A nanobody against the pyocin activator PrtN

The starting design was a 120-residue nanobody modelled against the pyocin activator protein PrtN. Its structures and the binding effects below all came from calculation, not experiment.

Target sequence: MQTVATRPTAKQIRTEKMSKMPTETRLMLIHGNTHIPLETVAKEYLNLSPEVARRKANAQSLPWPVISADGNKKSPKFVSVSALAEWLDQIESKAKDEWAKVRN

Starting nanobody: QVQLVESGGGLVQAGGSLRLSCAASGSTDGVNVMGWYRQAPGKQREVVATSLGAIFTSYADSVKGRFTISRDNDKNTVDLQMNNLKPEDTADYYCRASRFLDPDDTYDYWGQGTQVTVSS

Predicted complex (target, then binder):
Amino acid sequence: MQTVATRPTAKQIRTEKMSKMPTETRLMLIHGNTHIPLETVAKEYLNLSPEVARRKANAQSLPWPVISADGNKKSPKFVSVSALAEWLDQIESKAKDEWAKVRN
Amino acid sequence: QVQLVESGGGLVQAGGSLRLSCAASGSTDGVNVMGWYRQAPGKQREVVATSLGAIFTSYADSVKGRFTISRDNDKNTVDLQMNNLKPEDTADYYCRASRFLDPDDTYDYWGQGTQVTVSS
């Protein structure tokens, strides 16, 4: 027997669609590139200043690989959307677990 | 040390709107998760909305479509726009901020809260 009782609203459809989009796809839509400047990633996702971000990149103390055209510390540095997406999924999962637990 | 200061709470009639703001100050480098909890009288504290960076947001089912979290990393603020408020939204609202640089390395900070009362 068919039912028609549970048709979602347009708002529910948009919300469900956005929540099911892969993180990598969301990042490509937001940043418009498969590689994002280090300073942009660090500010947006770590809340770090450009100076701190560059220092941590040179010390290899950031949570994702940092890509440089050469070994010059003044060369532009980038983070791939793929590596950023993987890290964000891990952090988002951890944050949801910690923040969903409510204890007084 | 990170200090969180909430503002924007108050009394509002059902169906109304209110905007909460939380400002972070101090050693804010690495604070990448911010959000809001609430606690109604006699109930456990619950998460309302979270922001990881400026673009990854999550909401409690009871507030989806009515509340919007927004983040400004330049100002180190996180805001909660609350629309179509209901009496059951009455609670103390708390800002929370965390560092999640590594899944195993986290620190938590809490504000002192701001009261929201929604009258019928």
């Amino acid at each position: 027997m068919q039912t028609v009782a549970t048709r979602p609203t347009a708002k529910q459809i948009r919300t469900e669609k956005m929540s099911k989009m892969p993180t990598e796809t969301r990042l490509m839509l937001i940043h418009g590139n498969t590689h994002i400047p280090l300073e942009t990633v660090a500010k947006e996702y770590l809340n770090l200043s450009p100076e701190v971000a560059r220092r941590k990149a040179n010390a290899q103390s950031l949570p994702w690989p940092v890509i440089s055209a050469d070994g010059n510390k003044k060369s532009p540095k980038f983070v791939s959307v793929s590596a950023l997406a993987e890290w964000l999924d891990q952090i988002e999962s951890k944050a949801k677990d910690e923040w969903a637990k409510v204890r007084n | 040390q990170v200090q969180l200061v909430e503002s924007g709470g108050g009394l509002v009639q059902a169906g109304g709107s209110l905007r909460l703001s939380c400002a972070a100050s101090g050693s804010t480098d690495g604070v990448n998760v911010m959000g809001w909890y609430r606690q109604a009288p006699g109930k456990q504290r619950e998460v309302v909305a979270t922001s990881l960076g400026a673009i990854f947001t999550s909401y409690a089912d009871s507030v989806k479509g009515r509340f919007t979290i927004s983040r400004d990393n330049d100002k180190n603020t996180v805001d909660l726009q609350m629309n179509n408020l209901k009496p059951e939204d009455t609670a103390d609202y708390y800002c929370r901020a965390s560092r999640f640089l590594d899944p195993d390395d986290t620190y938590d900070y809490w504000g002192q809260g701001t009261q929201v009362t929604v009258s019928s």

Residues are numbered sequentially along each chain, not by an antibody scheme. The binder's CDR1 lay along target Y45 to L48, held largely by hydrogen bonds involving backbone atoms. CDR2 rested against the target's helices, with F56 among T23, R26, L27, Y45 and L88. CDR3 covered the target helix running from W87 to W99, while the framework reached target K43, N47, W99 and V102.

1. The first step was N32D in CDR1, where the asparagine hydrogen-bonded to the backbone of target Y45 and packed against L46. Compared with the starting design, it was predicted to reduce affinity sharply. The variant could not be placed on the target with confidence, so its contacts are unknown. Aspartate lacks asparagine's side-chain hydrogen-bond donor, and its charge may be costly beside a backbone carbonyl and a leucine.

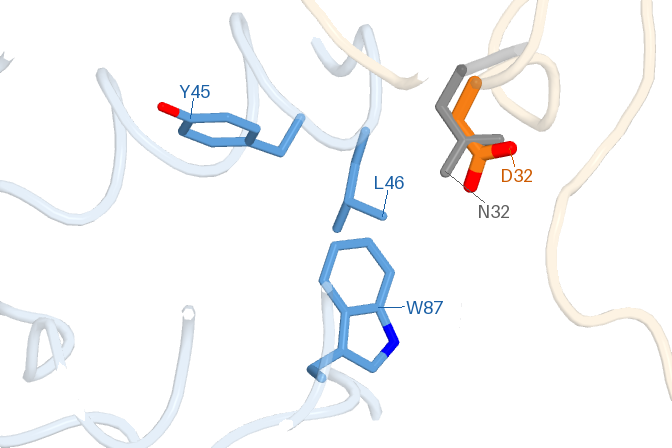
N32D overlaid on the earlier pose near Y45, L46 and W87, with the old side chain gray, the new one orange and target residues blue. Here and below, any dashes link polar atoms that lie close in one sampled model; only those that persist from model to model count as bonds in the text.

2. Next came I55Y/L101I. In CDR2, I55 touched target I30 and made a backbone hydrogen bond to R26; in CDR3, L101 touched target L46 and made one to W87. With both substitutions, the binder likely ranked higher, and it became the running best. Y55 gave up the R26 bond but spanned target I30 and E44, while I101 kept the leucine's contacts and added P63. Binder L52 traded target E92 for Y45, and F56 reached I30. Fuller packing may explain the gain, though neither substitution can be credited alone.

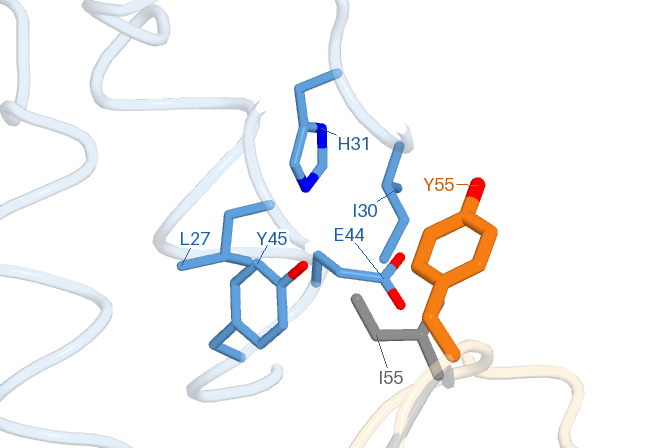
I55Y with target L27, I30, H31, E44 and Y45.

3. T28S/Y55D changed a CDR1 threonine whose backbone bonded to target N47, along with the tyrosine lying on I30 and E44. The modelled interaction was disfavoured. S28 kept its bond, and D55 touched I30 and recovered the backbone bond to R26, but put a negative charge near E44. Repulsion and the missing ring are plausible causes, although a cost from S28 cannot be excluded.

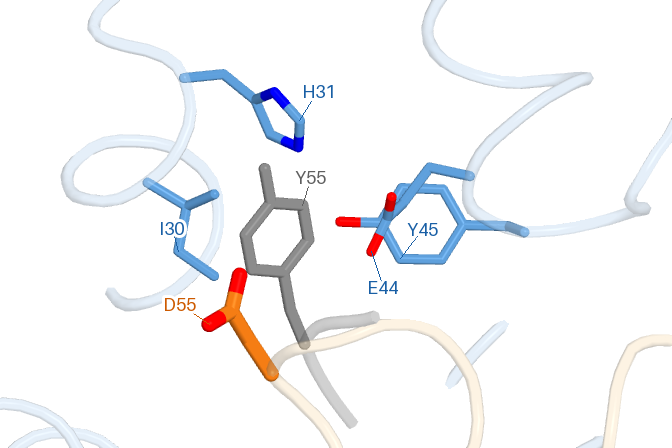
Y55D with target I30, H31, E44 and Y45.

4. G30A added a methyl group where CDR1 paired backbone to backbone with target L46 and N47. The interface was predicted to become much weaker. A30 kept only the L46 bond, and farther away, binder V33 and T50 lost target W99 while R45 lost V102. Glycine probably allowed a close fit or a backbone shape that alanine could not match.

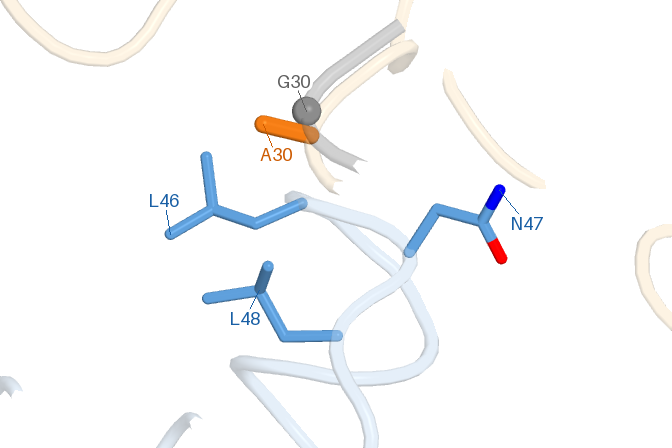
G30A with target L46, N47 and L48.

5. Y55L put an aliphatic side chain in place of the ring resting on target I30 and E44. It was predicted to reduce affinity relative to the running best. Leucine touched the same residues, but binder L52 lost target Y45, while V47 gained W99. Hydrophobicity alone seemed insufficient here, and the broad ring may fill the site better.

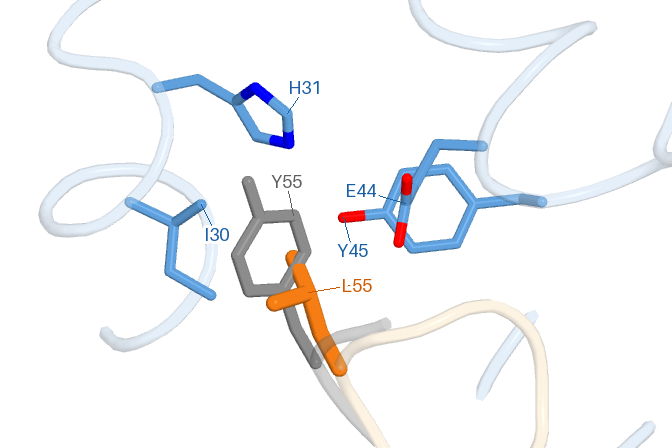
Y55L with target I30, H31, E44 and Y45.

6. F100R replaced a CDR3 phenylalanine that lay against target I91, K94 and A95. The variant likely ranked above the running best and took its place. Arginine still packed on I91 and A95 and formed a salt bridge with E98. Its long stem and charged tip appeared to suit a greasy patch with an acidic edge. Elsewhere, binder V47 gained target W99, R45 lost V102, and P103 lost its backbone bond to K94.

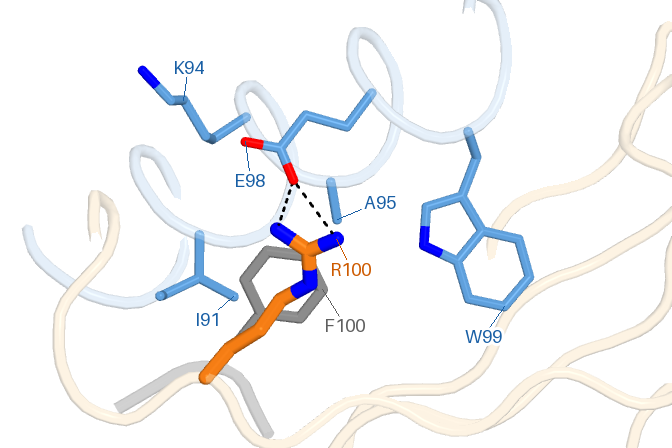
F100R with target I91, K94, A95, E98 and W99.

7. D29N removed the charge from a CDR1 residue touching target L48. The computed interaction was essentially unaffected, so D29 stayed. Asparagine kept that contact and added a hydrogen bond to the backbone of target S49, perhaps too exposed to improve on bonding with water.

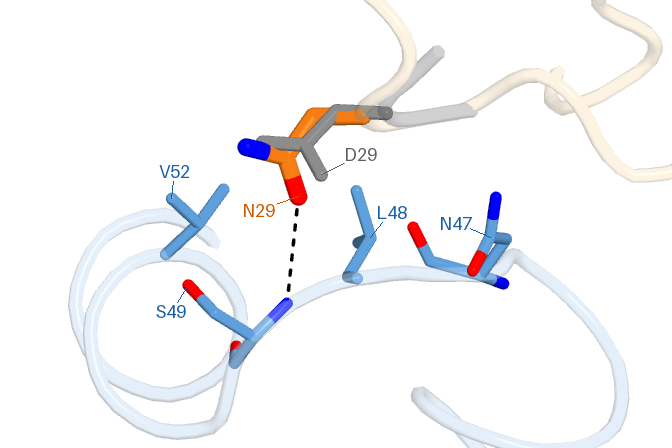
D29N with target N47, L48, S49 and V52.

8. V31N altered a CDR1 position that held target N47 through its backbone. The interface was expected to become weaker. That bond survived, although binder L52 lost target I91. The local contacts do not explain the decline; valine's branched side chain may have helped shape the loop.

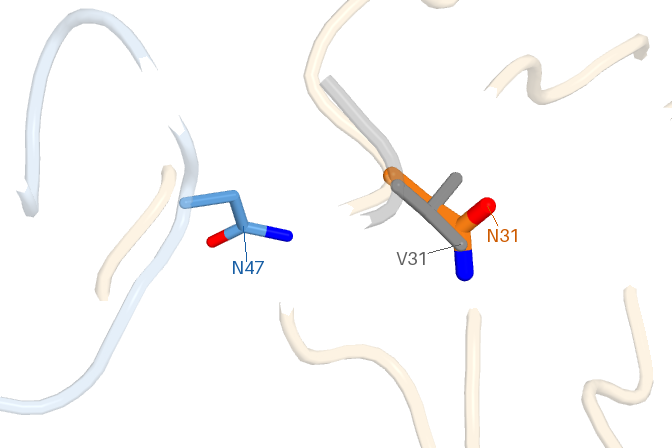
V31N with target N47.

9. V33I lengthened a CDR1 side chain that by now only grazed target W99. It was predicted to enhance affinity and became the running best. Isoleucine packed against the tryptophan, suggesting that the extra carbon closed a small hydrophobic gap. Binder R100 also gained contact with target K94, while V47 lost W99.

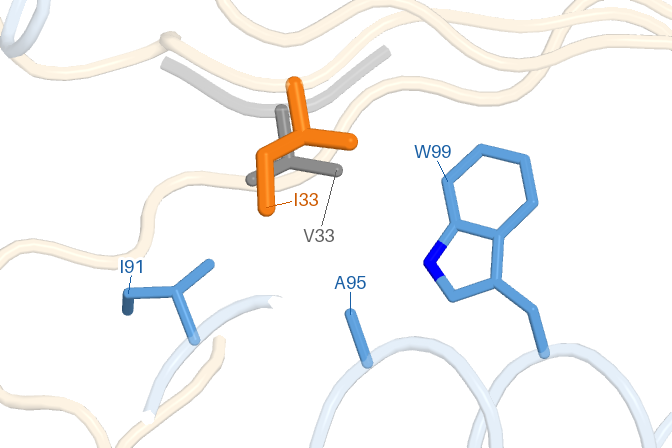
V33I with target I91, A95 and W99.

10. A54V enlarged a CDR2 residue whose backbone bonded to target E44. The binder likely ranked alongside the running best, and the substitution was not kept. Valine retained the bond and packed on E44, but binder N73 lost target N47, possibly an even trade.

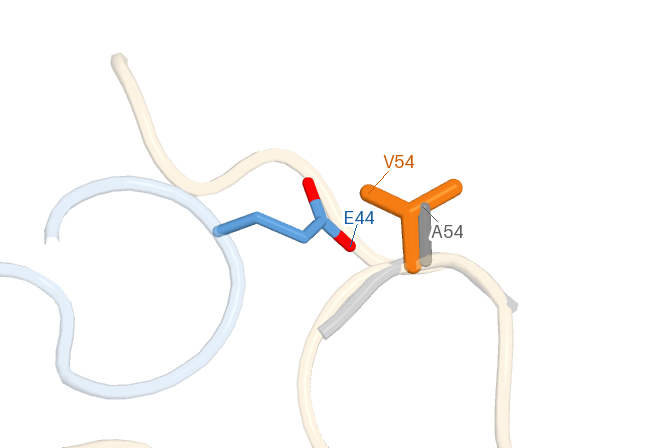
A54V with target E44.

11. Y55R offered a positive charge in place of the tyrosine on target I30 and E44. The modelled interaction was disfavoured. Arginine touched I30 and made the backbone bond to R26, but formed no salt bridge with E44. Binder F56 also lost target T23, and R100 lost K94. As with aspartate and leucine, removing the ring may have been the main cost.

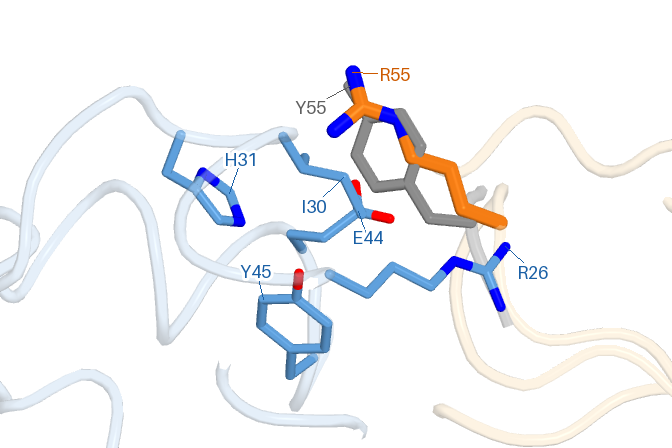
Y55R with target R26, I30, H31, E44 and Y45.

12. A54V/T106S combined valine at the position bonded to target E44 with a change to a CDR3 threonine that only brushed E98. The predicted interface was neither stronger nor weaker, and the pair was dropped. V54 again added packing on E44, and S106 remained marginal. Binder N73 lost target N47 and R100 lost K94, perhaps offsetting the new contact.

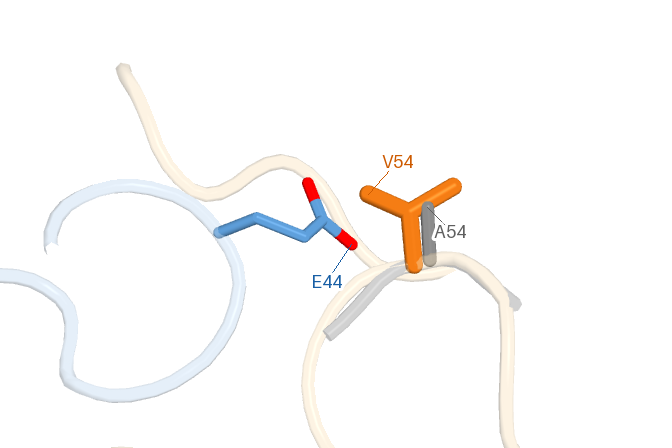
A54V, from the paired substitution, with target E44.

13. T106S was then tried alone, trimming the residue at the fringe of target E98. It was predicted to preserve affinity and was not retained. Serine made equally little contact, so the threonine's methyl group probably contributed little.

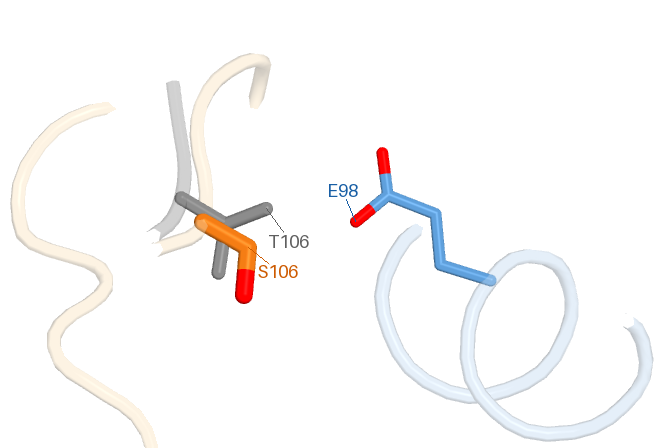
T106S with target E98.

14. T57L/D102W changed a CDR2 and a CDR3 residue, neither in steady contact with the target. The variant likely ranked level with the running best, which stood. L57 stayed clear, while W102 reached target L62 and P63. That peripheral packing apparently added little, though the substitutions were not separated.

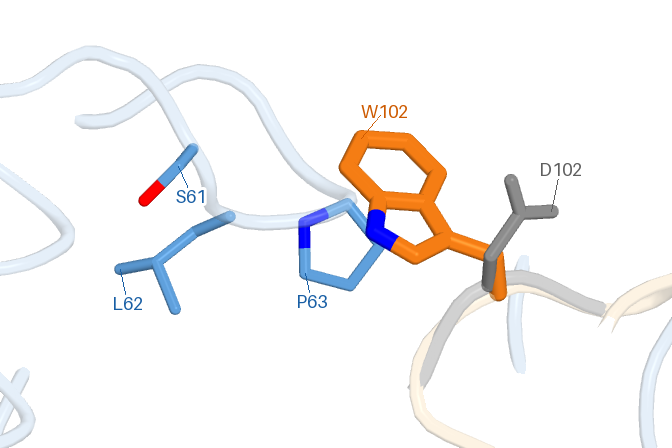
D102W with target S61, L62 and P63.

15. T50Y placed a large ring where a CDR2 threonine touched target W99. The computed interaction was about unchanged, so T50 stayed. Y50 contacted both A95 and W99, and binder Y55 moved from target E44 toward R26, L27 and Y45. Meanwhile, binder L52 lost target I91 and A54 lost its bond to E44. The added bulk seemed to redistribute contacts without improving the fit.

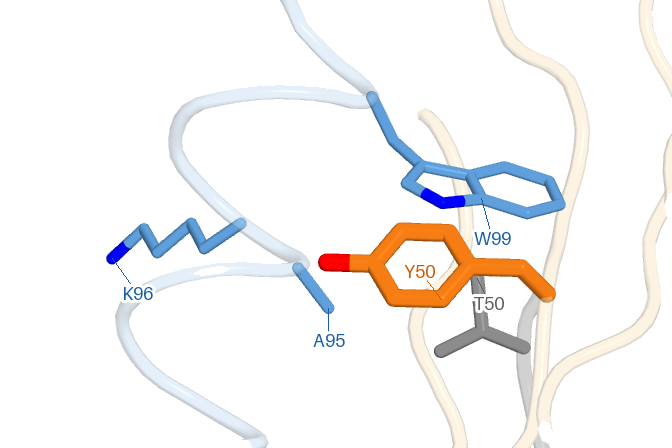
T50Y with target A95, K96 and W99.

16. S98D/D105E changed two CDR3 residues: the serine scarcely met target W99, and the aspartate had no lasting contact. The interface was expected to be about as strong as before, and neither was kept. D98 hydrogen-bonded to and packed on W99 but sat near the like-charged target E98, so attraction and repulsion may have cancelled. E105 stayed off the target, and binder R100 lost target K94.

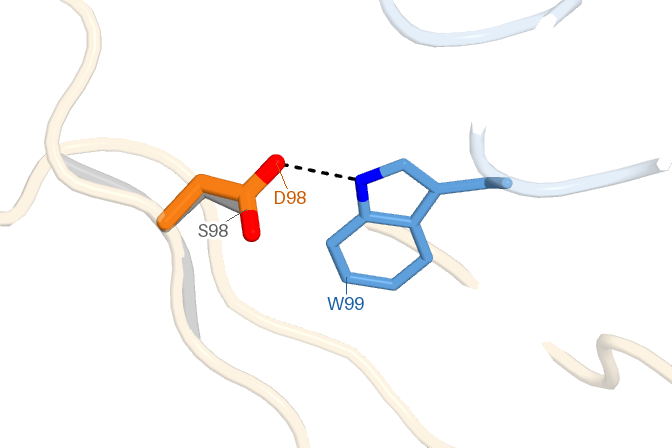
S98D with target W99.

The overall best design came from step 9 and carried V33I/I55Y/F100R/L101I. It was predicted to bind far better than the start, with a confidently modelled interface.

Final nanobody: QVQLVESGGGLVQAGGSLRLSCAASGSTDGVNIMGWYRQAPGKQREVVATSLGAYFTSYADSVKGRFTISRDNDKNTVDLQMNNLKPEDTADYYCRASRRIDPDDTYDYWGQGTQVTVSS

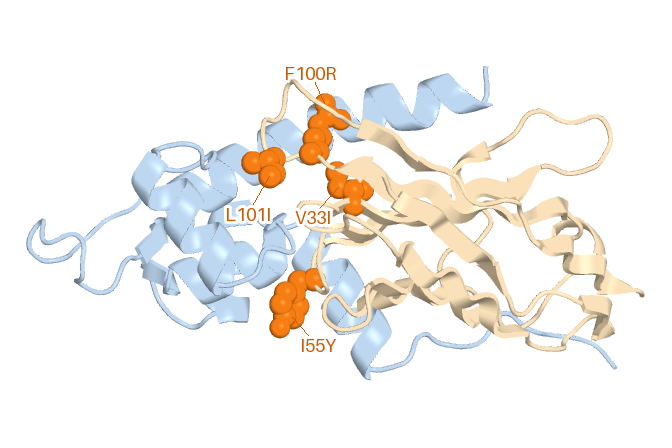
The final complex, with the target pale blue, the binder pale orange and side chains that differ from the start as orange spheres.

Against PrtN, the predictions favour a CDR1 that follows the target's Y45 to N47 backbone closely, with glycine at binder position 30, valine at 31 and a neutral asparagine at 32. In CDR2, they favour tyrosine at 55 over target I30 and E44, beside L52 and F56, which supplied hydrophobic packing but were never varied. On the target's long helix, they favour isoleucine at binder position 33 against W99, and arginine at 100 to cover I91 and pair with E98. Isoleucine at 101 sat against target L46 and P63, though its own contribution was not isolated.

The predictions argue most strongly against even a methyl group at binder position 30 or a negative charge at 32. They also disfavour asparagine at 31 and trading the ring at 55 for an aliphatic or charged side chain. Extra contacts from binder positions 29, 50, 54, 98 and 102 brought no clear predicted gain.